Engineer: The target is the tRNA (cytidine(56)-2'-O)-methyltransferase from the Asgard group, or possibly one domain of it.
Target sequence: MVLAVLRLLHRIIRDKRMTTHLALTARAFGASSFFYSGDHDGGVEESINDVALEWGGVFNVEYLEKPSNFIKEWKKKGGIIIHLTMYGIELSNFIESMRNMLDKDLLVVVGGAKVPGFIYQLANYNVAIGHQPHSEIAALSVFLDNLSKGEARKKKHSDAKINIVPTERGKQAEANRK
Starting binder: HSEEEEEEAQIAALQEEAREIFAEHREAMKGLIDAEDFKGVLLGNVATAVRVGLSDEEVLEHVEGLLEDYIRNTRQQ

The predicted pose of the binder on its target:
Amino acid sequence: MVLAVLRLLHRIIRDKRMTTHLALTARAFGASSFFYSGDHDGGVEESINDVALEWGGVFNVEYLEKPSNFIKEWKKKGGIIIHLTMYGIELSNFIESMRNMLDKDLLVVVGGAKVPGFIYQLANYNVAIGHQPHSEIAALSVFLDNLSKGEARKKKHSDAKINIVPTERGKQAEANRK
Amino acid sequence: HSEEEEEEAQIAALQEEAREIFAEHREAMKGLIDAEDFKGVLLGNVATAVRVGLSDEEVLEHVEGLLEDYIRNTRQQ
Repeated sequence: MVLAVLRLLHRIIRDKRMTTHLALTARAFGASSFFYSGDHDGGVEESINDVALEWGGVFNVEYLEKPSNFIKEWKKKGGIIIHLTMYGIELSNFIESMRNMLDKDLLVVVGGAKVPGFIYQLANYNVAIGHQPHSEIAALSVFLDNLSKGEARKKKHSDAKINIVPTERGKQAEANRK
Repeated sequence: HSEEEEEEAQIAALQEEAREIFAEHREAMKGLIDAEDFKGVLLGNVATAVRVGLSDEEVLEHVEGLLEDYIRNTRQQ
């Protein structure tokens, strides 16, 4: 199964922090690829790649000029599109369906600014994480953690240059040699 | 400068983050006001609800919620 995240409508001036955090969240919770559309932003790509180099693992970041075409091709190959939106069907009603599609490639779509209505129709599932307002990062984190039953966030990378050493007092990190 | 000035700057930054979150939600709400976008939101959600096995009553309750939001937002225009 391929698990990927697509961020729509990235704005180079306004969204650098949000898009970067969505990608880091995607990586931390088990996605292998992060795609984004809107403005092409080499700075965001560099920031994400620097984290992957420092903290390990394989993670792909890629700009999509034509996100609708990418979504349609994903579906044509038998993949599943899950759109995270506050207007969607709440996650508790989706859990059983989600666990029956783990043999499929999953593309989790998050918006930024206004998401056009046709994206809702292209999606196989429009899923809400509760109906209270919160951030795209929170929605993505909760969804991905439920998808893996909490296992993805426990993953360690043997090629990491930095590891956190759990401690009861303060923060502690270790540098690994190359 | 002073610890009070640093604390005020941190509070202002948190307030700006909160404003960005709510601005993002307001932008999403514009799809409920635009008739073509609302149509997509409605039909996409009905399709999801049916696919996940909700009863007809559960589907209609969700649709009612979307319509209530659309009406409220339209009246605020």
Every structure and every shift in binding discussed here is a computed prediction, and no experiment has checked any of them. The first mutant is T48S + D69R + Y70F. In the parent, T48 on binder helix 2 packs on target I89, Y125 and N126 and hydrogen-bonds to N126, including its backbone. On helix 3, D69 only grazes target Y87, and Y70 has no steady contact. What happens?

Analyst: The mutant is disfavored by the calculation, so the parent stays. The model can't settle the binder on the target, so there are no new contacts to read. Serine keeps the hydroxyl of T48 but drops its methyl, which may cost packing, though three mutations together leave the blame open.

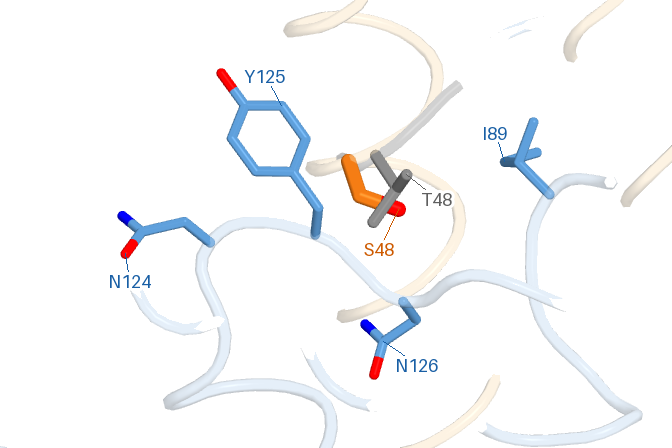
Close-up of T48S, with the old side chain gray, the new one orange and target residues I89, N124, Y125 and N126 blue. Each close-up shows one of several predicted models, with close polar atoms joined by dashes; a bond that most other predictions lack is treated as absent in the text.

Engineer: Next is E3A + E64R + D69R. E3 on helix 1 and E64 on helix 3 touch nothing steadily, and D69 is still at the edge of Y87.

Analyst: This one ranks level with the parent, which is kept. R69 now packs on target Y87, and binder E24 gains a salt bridge with target R11, while A3 and R64 stay out of contact. Arginine's longer side chain probably helps it reach Y87, but the new contacts bring no predicted gain overall.

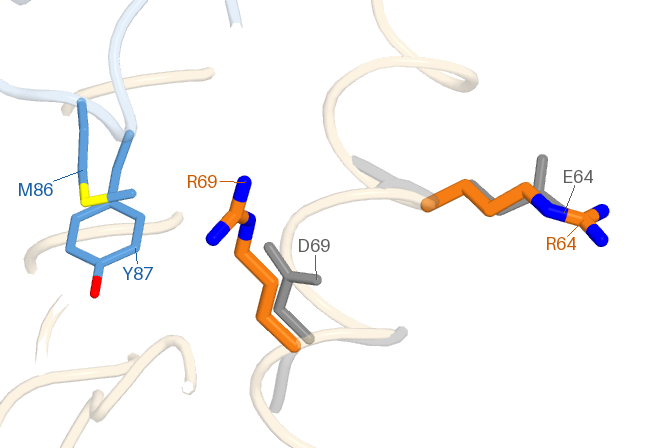
Close-up of D69R and E64R, with target residues M86 and Y87.

Engineer: What about H25N + E27K + D37N? H25 and E27 sit on helix 1: H25 packs on target M86 and P133 and hydrogen-bonds to the backbone of H134, while E27 packs on A113. D37, on helix 2, forms a salt bridge with K114, packs on G117 and hydrogen-bonds to its backbone.

Analyst: The calculation strongly disfavors it, and the parent stays. No trustworthy placement emerges. D37N removes the negative charge that pairs with K114, a likely loss, but the other two mutations could matter as much.

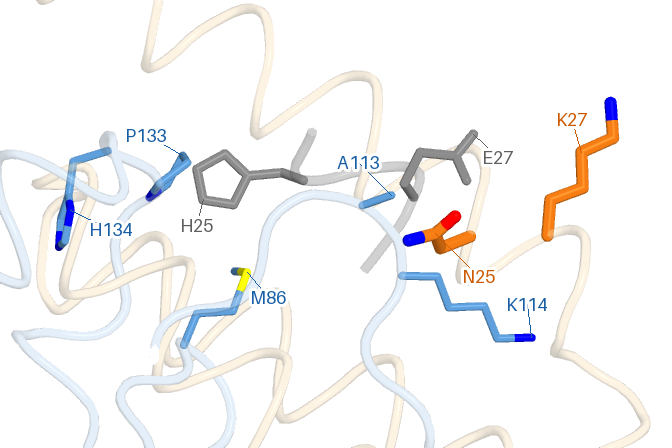
Close-up of H25N and E27K, laid onto the earlier design's pose, with target residues M86, A113, K114, P133 and H134.

Engineer: Now D34L + D37N + A49S. D34, in the loop before helix 2, brushes K114. D37 has the contacts just described, and A49 on helix 2 packs on target I89.

Analyst: It ranks far lower, so nothing carries forward. The predicted complex is too uncertain to give contacts. Two acidic residues near K114 lose their charge here, and a polar serine faces I89; either change may hurt, and the mutant can't separate them.

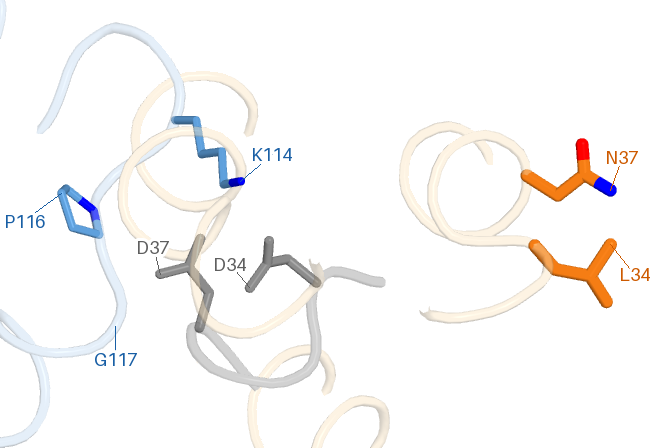
Close-up of D37N and D34L, laid onto the earlier design's pose, with target residues K114, P116 and G117.

Engineer: Then E27Y + M29K + G40H. E27 packs on A113, M29 at the end of helix 1 packs on Y87, and G40 on helix 2 lightly touches G117, Y120 and Q121.

Analyst: This mutant is predicted to destabilize the complex severely, and the parent is retained. Its binding pose is unresolved. Histidine is much bulkier than glycine, so crowding at position 40 is one plausible cause, but M29K also swaps a greasy side chain for a charged one.

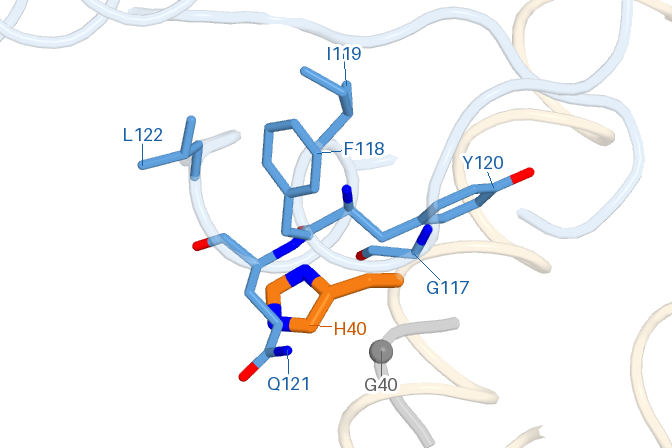
Close-up of G40H, laid onto the earlier design's pose, with target residues G117, F118, I119, Y120, Q121 and L122.

Engineer: A single mutation now: R51L. R51 on helix 2 hydrogen-bonds to the backbone of target N124 and packs on N124 and Y125.

Analyst: R51L ranks far below the parent, which stays. The model loses its confident fit. With nothing else changed, the drop belongs to this position: leucine can still pack, but its side chain can't hydrogen-bond, which probably matters here.

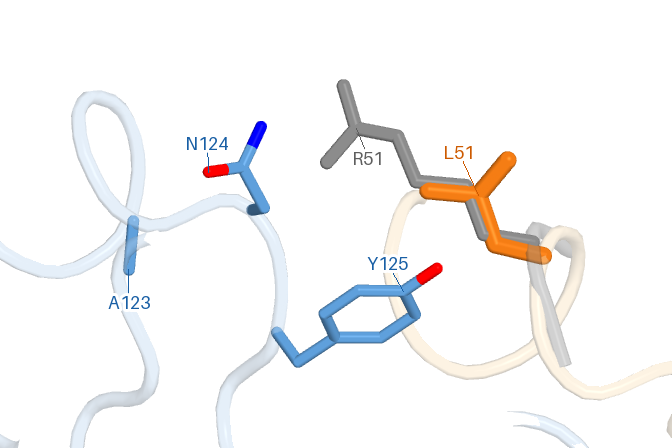
Close-up of R51L, with target residues A123, N124 and Y125.

Engineer: And E17M + E27Q + A49V? Binder E17, on helix 1, forms a salt bridge with target R17. E27 packs on A113 and A49 on I89.

Analyst: Strongly disfavored; the parent is unchanged. No dependable interface is predicted. Methionine has no charge to offer target R17, so that salt bridge must go, but its share of the damage is unknown.

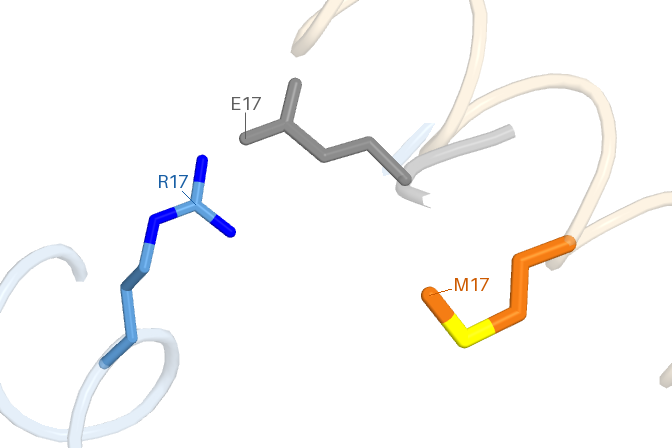
Close-up of E17M, laid onto the earlier design's pose, with target residue R17.

Engineer: Consider E24Q + A28Q + N45T. E24 on helix 1 lies near target E136, a like charge. A28, also on helix 1, skims Y87, and N45 on helix 2 hydrogen-bonds to the backbone of Y87.

Analyst: The mutant ranks much lower, and the parent stands. Removing the charge at position 24 should ease the repulsion from E136, yet that doesn't rescue the design. The pose is unclear, so the contacts don't show which mutation does the harm.

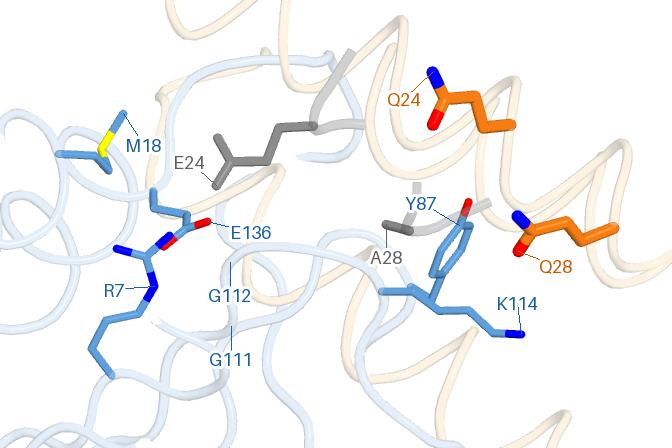
Close-up of E24Q and A28Q, laid onto the earlier design's pose, with target residues R7, M18, Y87, G111, G112, K114 and E136.

Engineer: E20A is next, alone. E20 is on helix 1 and has no steady target contact.

Analyst: Even so, it is predicted to destabilize the complex by a large margin, and the parent stays. The model no longer docks the binder convincingly. The contacts don't explain why.

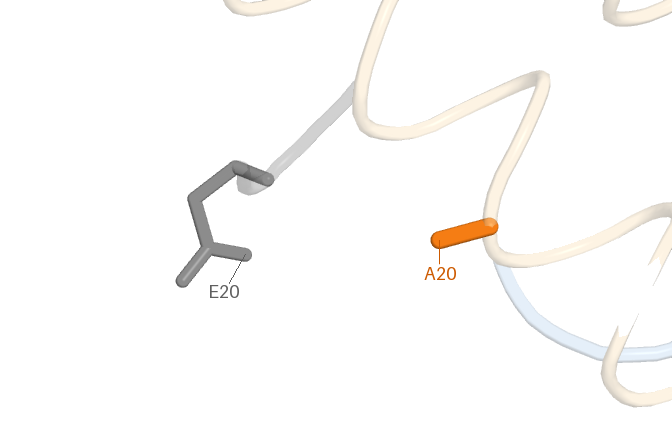
Close-up of E20A, laid onto the earlier design's pose, where no target residue is close enough to be drawn.

Engineer: V46A is also single. V46 is on helix 2, again without a steady target contact.

Analyst: V46A is heavily disfavored by the calculation, and the parent is kept. The mutant's placement is unreliable. Alanine is smaller than valine, but no contact in the parent shows why that should matter so much.

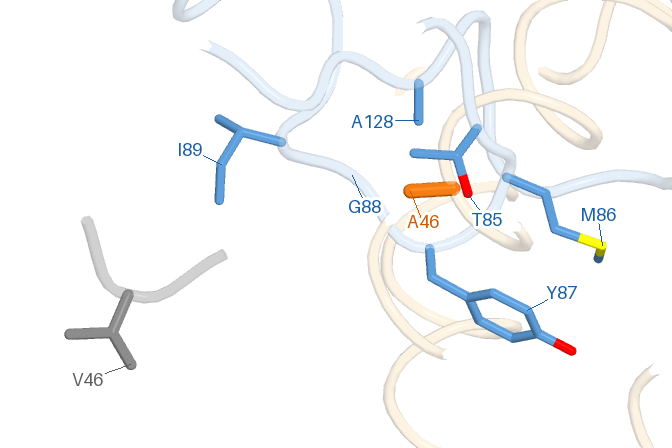
Close-up of V46A, laid onto the earlier design's pose, with target residues T85, M86, Y87, G88, I89 and A128.

Engineer: Now L32I + D69R + N73D. L32, in the loop between helices 1 and 2, packs on Y87. D69 grazes Y87, and N73 on helix 3 has no steady contact.

Analyst: This mutant is favored and becomes the new parent, carrying all three mutations. I32 packs on Y87 and Y120, and its backbone hydrogen-bonds to Y87. R69 packs on Y87, which D73 just touches. Elsewhere, M29 loses its packing on Y87, D37 loses its salt bridge with K114, and E24 is no longer close to E136. More contact around Y87 may help, but the gain belongs to the set.

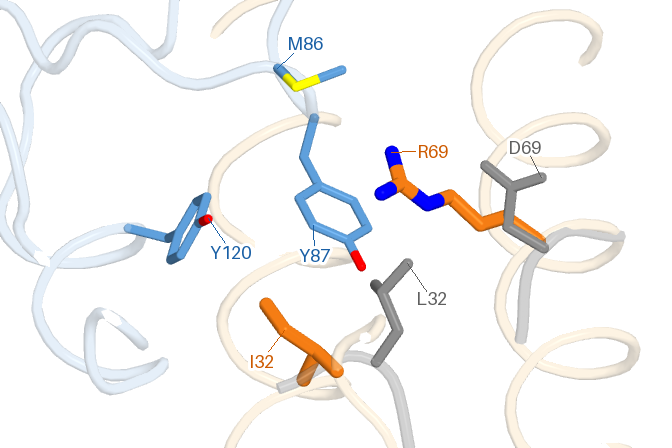
Close-up of L32I and D69R, with target residues M86, Y87 and Y120.

Engineer: On that parent, T48S by itself. T48 still packs on I89, Y125 and N126 and hydrogen-bonds to the backbone of N126.

Analyst: It ranks far lower, so threonine stays. S48 packs only on Y125. I32 loses its backbone hydrogen bond to Y87 and its packing on Y120, while K30 gains a backbone hydrogen bond to Y87. The only group removed is a methyl, so that small greasy surface seems to matter.

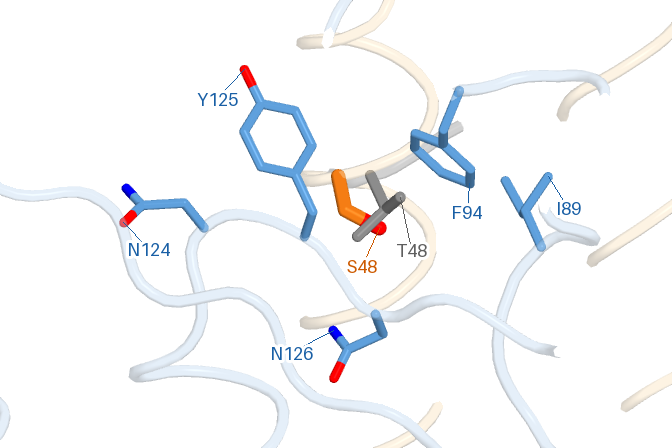
Close-up of T48S, with target residues I89, F94, N124, Y125 and N126.

Engineer: Try I32Y + N45H + V52I. I32 has the Y87 and Y120 contacts gained earlier, N45 hydrogen-bonds to the backbone of Y87, and V52 on helix 2 packs on Y125.

Analyst: The calculation comes down firmly against it, and the parent remains. No stable arrangement is predicted. All three side chains grow, so crowding is a reasonable suspicion, without pointing to any one of them.

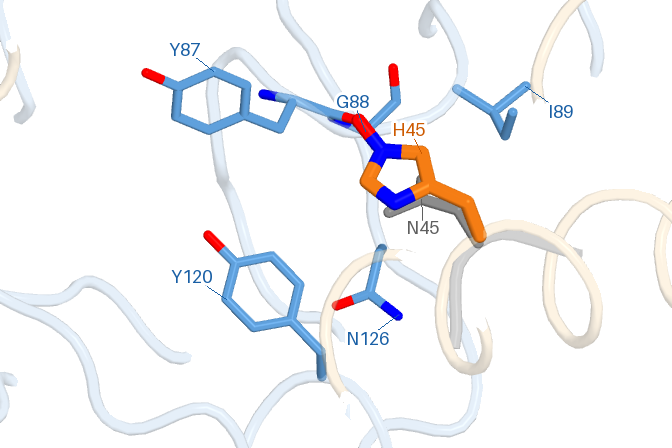
Close-up of N45H, with target residues Y87, G88, I89, Y120 and N126.

Engineer: Then E24W + G31W + T48N. E24 now packs on target R14 and forms a salt bridge with it, G31 in the loop brushes Y87 and K114, and T48 is as before.

Analyst: Another steep predicted loss, with the parent kept. The interface can't be modelled with confidence. Tryptophan can't replace the charge that E24 offers R14, but two bulky additions and a change at T48 are tangled together.

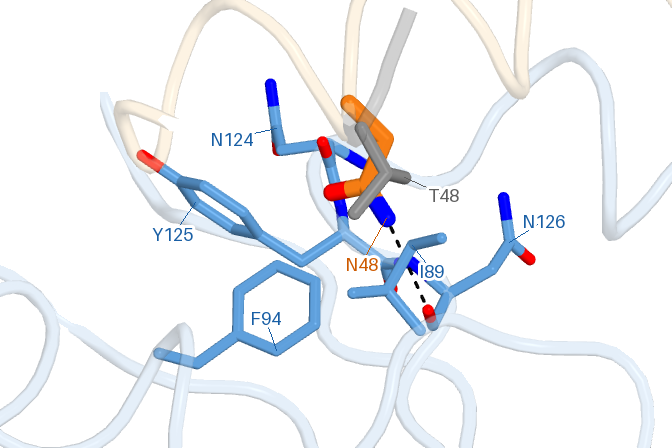
Close-up of T48N, with target residues I89, F94, N124, Y125 and N126.

Engineer: What does V52L do alone, given that V52 packs on Y125?

Analyst: It ranks lower, though the drop is less severe than many here, and V52 is retained. L52 actually touches more of the target: I89, F94 and Y125. Meanwhile I32 loses its backbone hydrogen bond to Y87 and its packing on Y120. The larger side chain may gain local contact at the expense of the fit elsewhere.

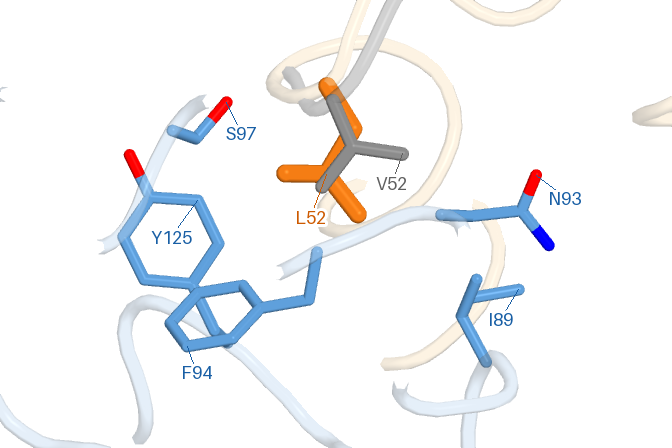
Close-up of V52L, with target residues I89, N93, F94, S97 and Y125.

Engineer: E6R changes a helix 1 residue with no steady target contact.

Analyst: It is strongly favored by the calculation and becomes the new parent. R6 doesn't touch the target steadily either. Elsewhere, F38 and Y70 begin packing on Y87, while I32 gives up its contacts with Y87 and Y120. The mutation reverses a charge, but the contacts don't reveal how that produces the gain.

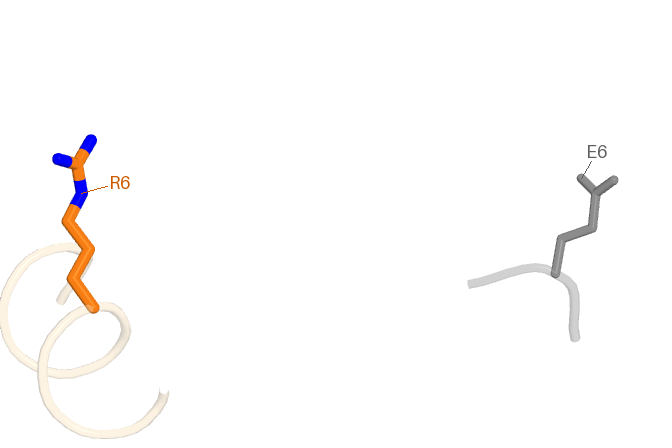
Close-up of E6R, with the old binder laid onto the new pose and no target residue close enough to be drawn.

Engineer: T48L on this parent? T48 packs on I89, Y125 and N126 and hydrogen-bonds to N126, including its backbone.

Analyst: The complex is predicted to be far less stable, so T48 stays. The model finds no secure pose. Leucine is greasy but has no hydroxyl, so it can't keep the side chain's hydrogen bonding.

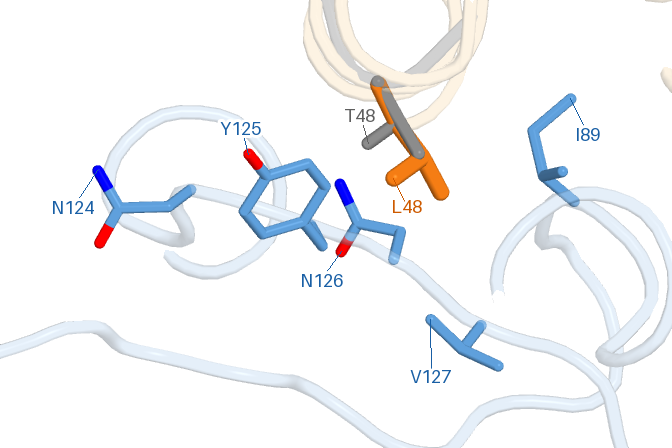
Close-up of T48L, laid onto the earlier design's pose, with target residues I89, N124, Y125, N126 and V127.

Engineer: And D37W? D37 now packs on P116 and hydrogen-bonds to the backbone of G117.

Analyst: D37W ranks far lower, and the parent holds. Its predicted placement is not credible enough to read contacts. Tryptophan is large and lacks the acidic group, so it probably can't replace aspartate's polar contact.

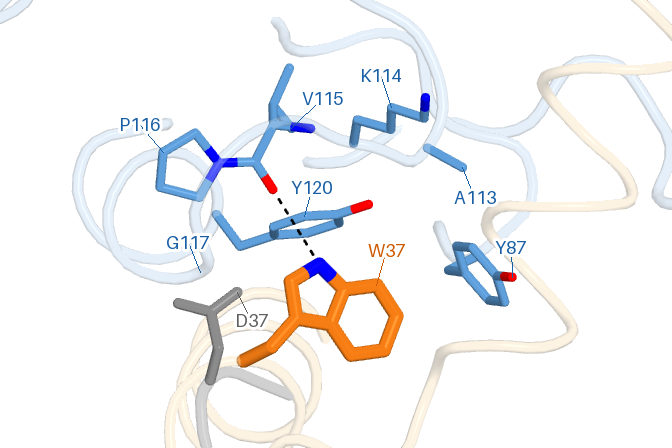
Close-up of D37W, with target residues Y87, A113, K114, V115, P116, G117 and Y120.

Engineer: Which design is the overall best, and what does it carry?

Analyst: The best is the E6R design, which also keeps L32I + D69R + N73D. It ranks far higher than the start, with a confidently predicted interface.
Final binder: HSEEEREEAQIAALQEEAREIFAEHREAMKGIIDAEDFKGVLLGNVATAVRVGLSDEEVLEHVEGLLERYIRDTRQQ

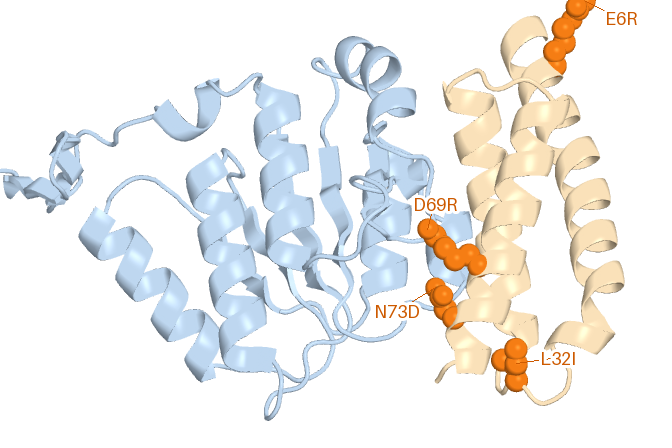
The whole final complex, with the target pale blue, the binder pale orange and the side chains that differ from the start shown as orange spheres.

Engineer: So what does this target want from a binder?

Analyst: The predictions favor a helix 2 that fits closely and keeps its polar contacts. Position 48 is the clearest case: serine and leucine each fail alone, so it seems to need both threonine's methyl and its hydroxyl. Position 51 favors arginine, which reaches the backbone of N124 and packs on Y125. Position 37 favors aspartate: tryptophan fails alone, and asparagine appears only in losing combinations.

Small greasy side chains suit positions 49 and 52, near I89, F94 and Y125. V52L is disfavored despite extra contacts, so more touching is not always better. The evidence for A49, and for N45 with its hydrogen bond to the backbone of Y87, comes only from combined mutations and is weaker.

Target Y87 is the other anchor. In the final design, F38, V41, L66, R69 and Y70 all pack on it, and R69 also hydrogen-bonds to the backbone of M86. D69R is not a sure gain by itself, since its results vary with the mutations beside it.

The predictions advise against trading helix 2's polar contacts for grease, or adding bulk where the fit is close. They also advise against treating residues without target contacts as free to change: E20A and V46A rank far lower, while E6R ranks far higher, and the contacts explain none of the three.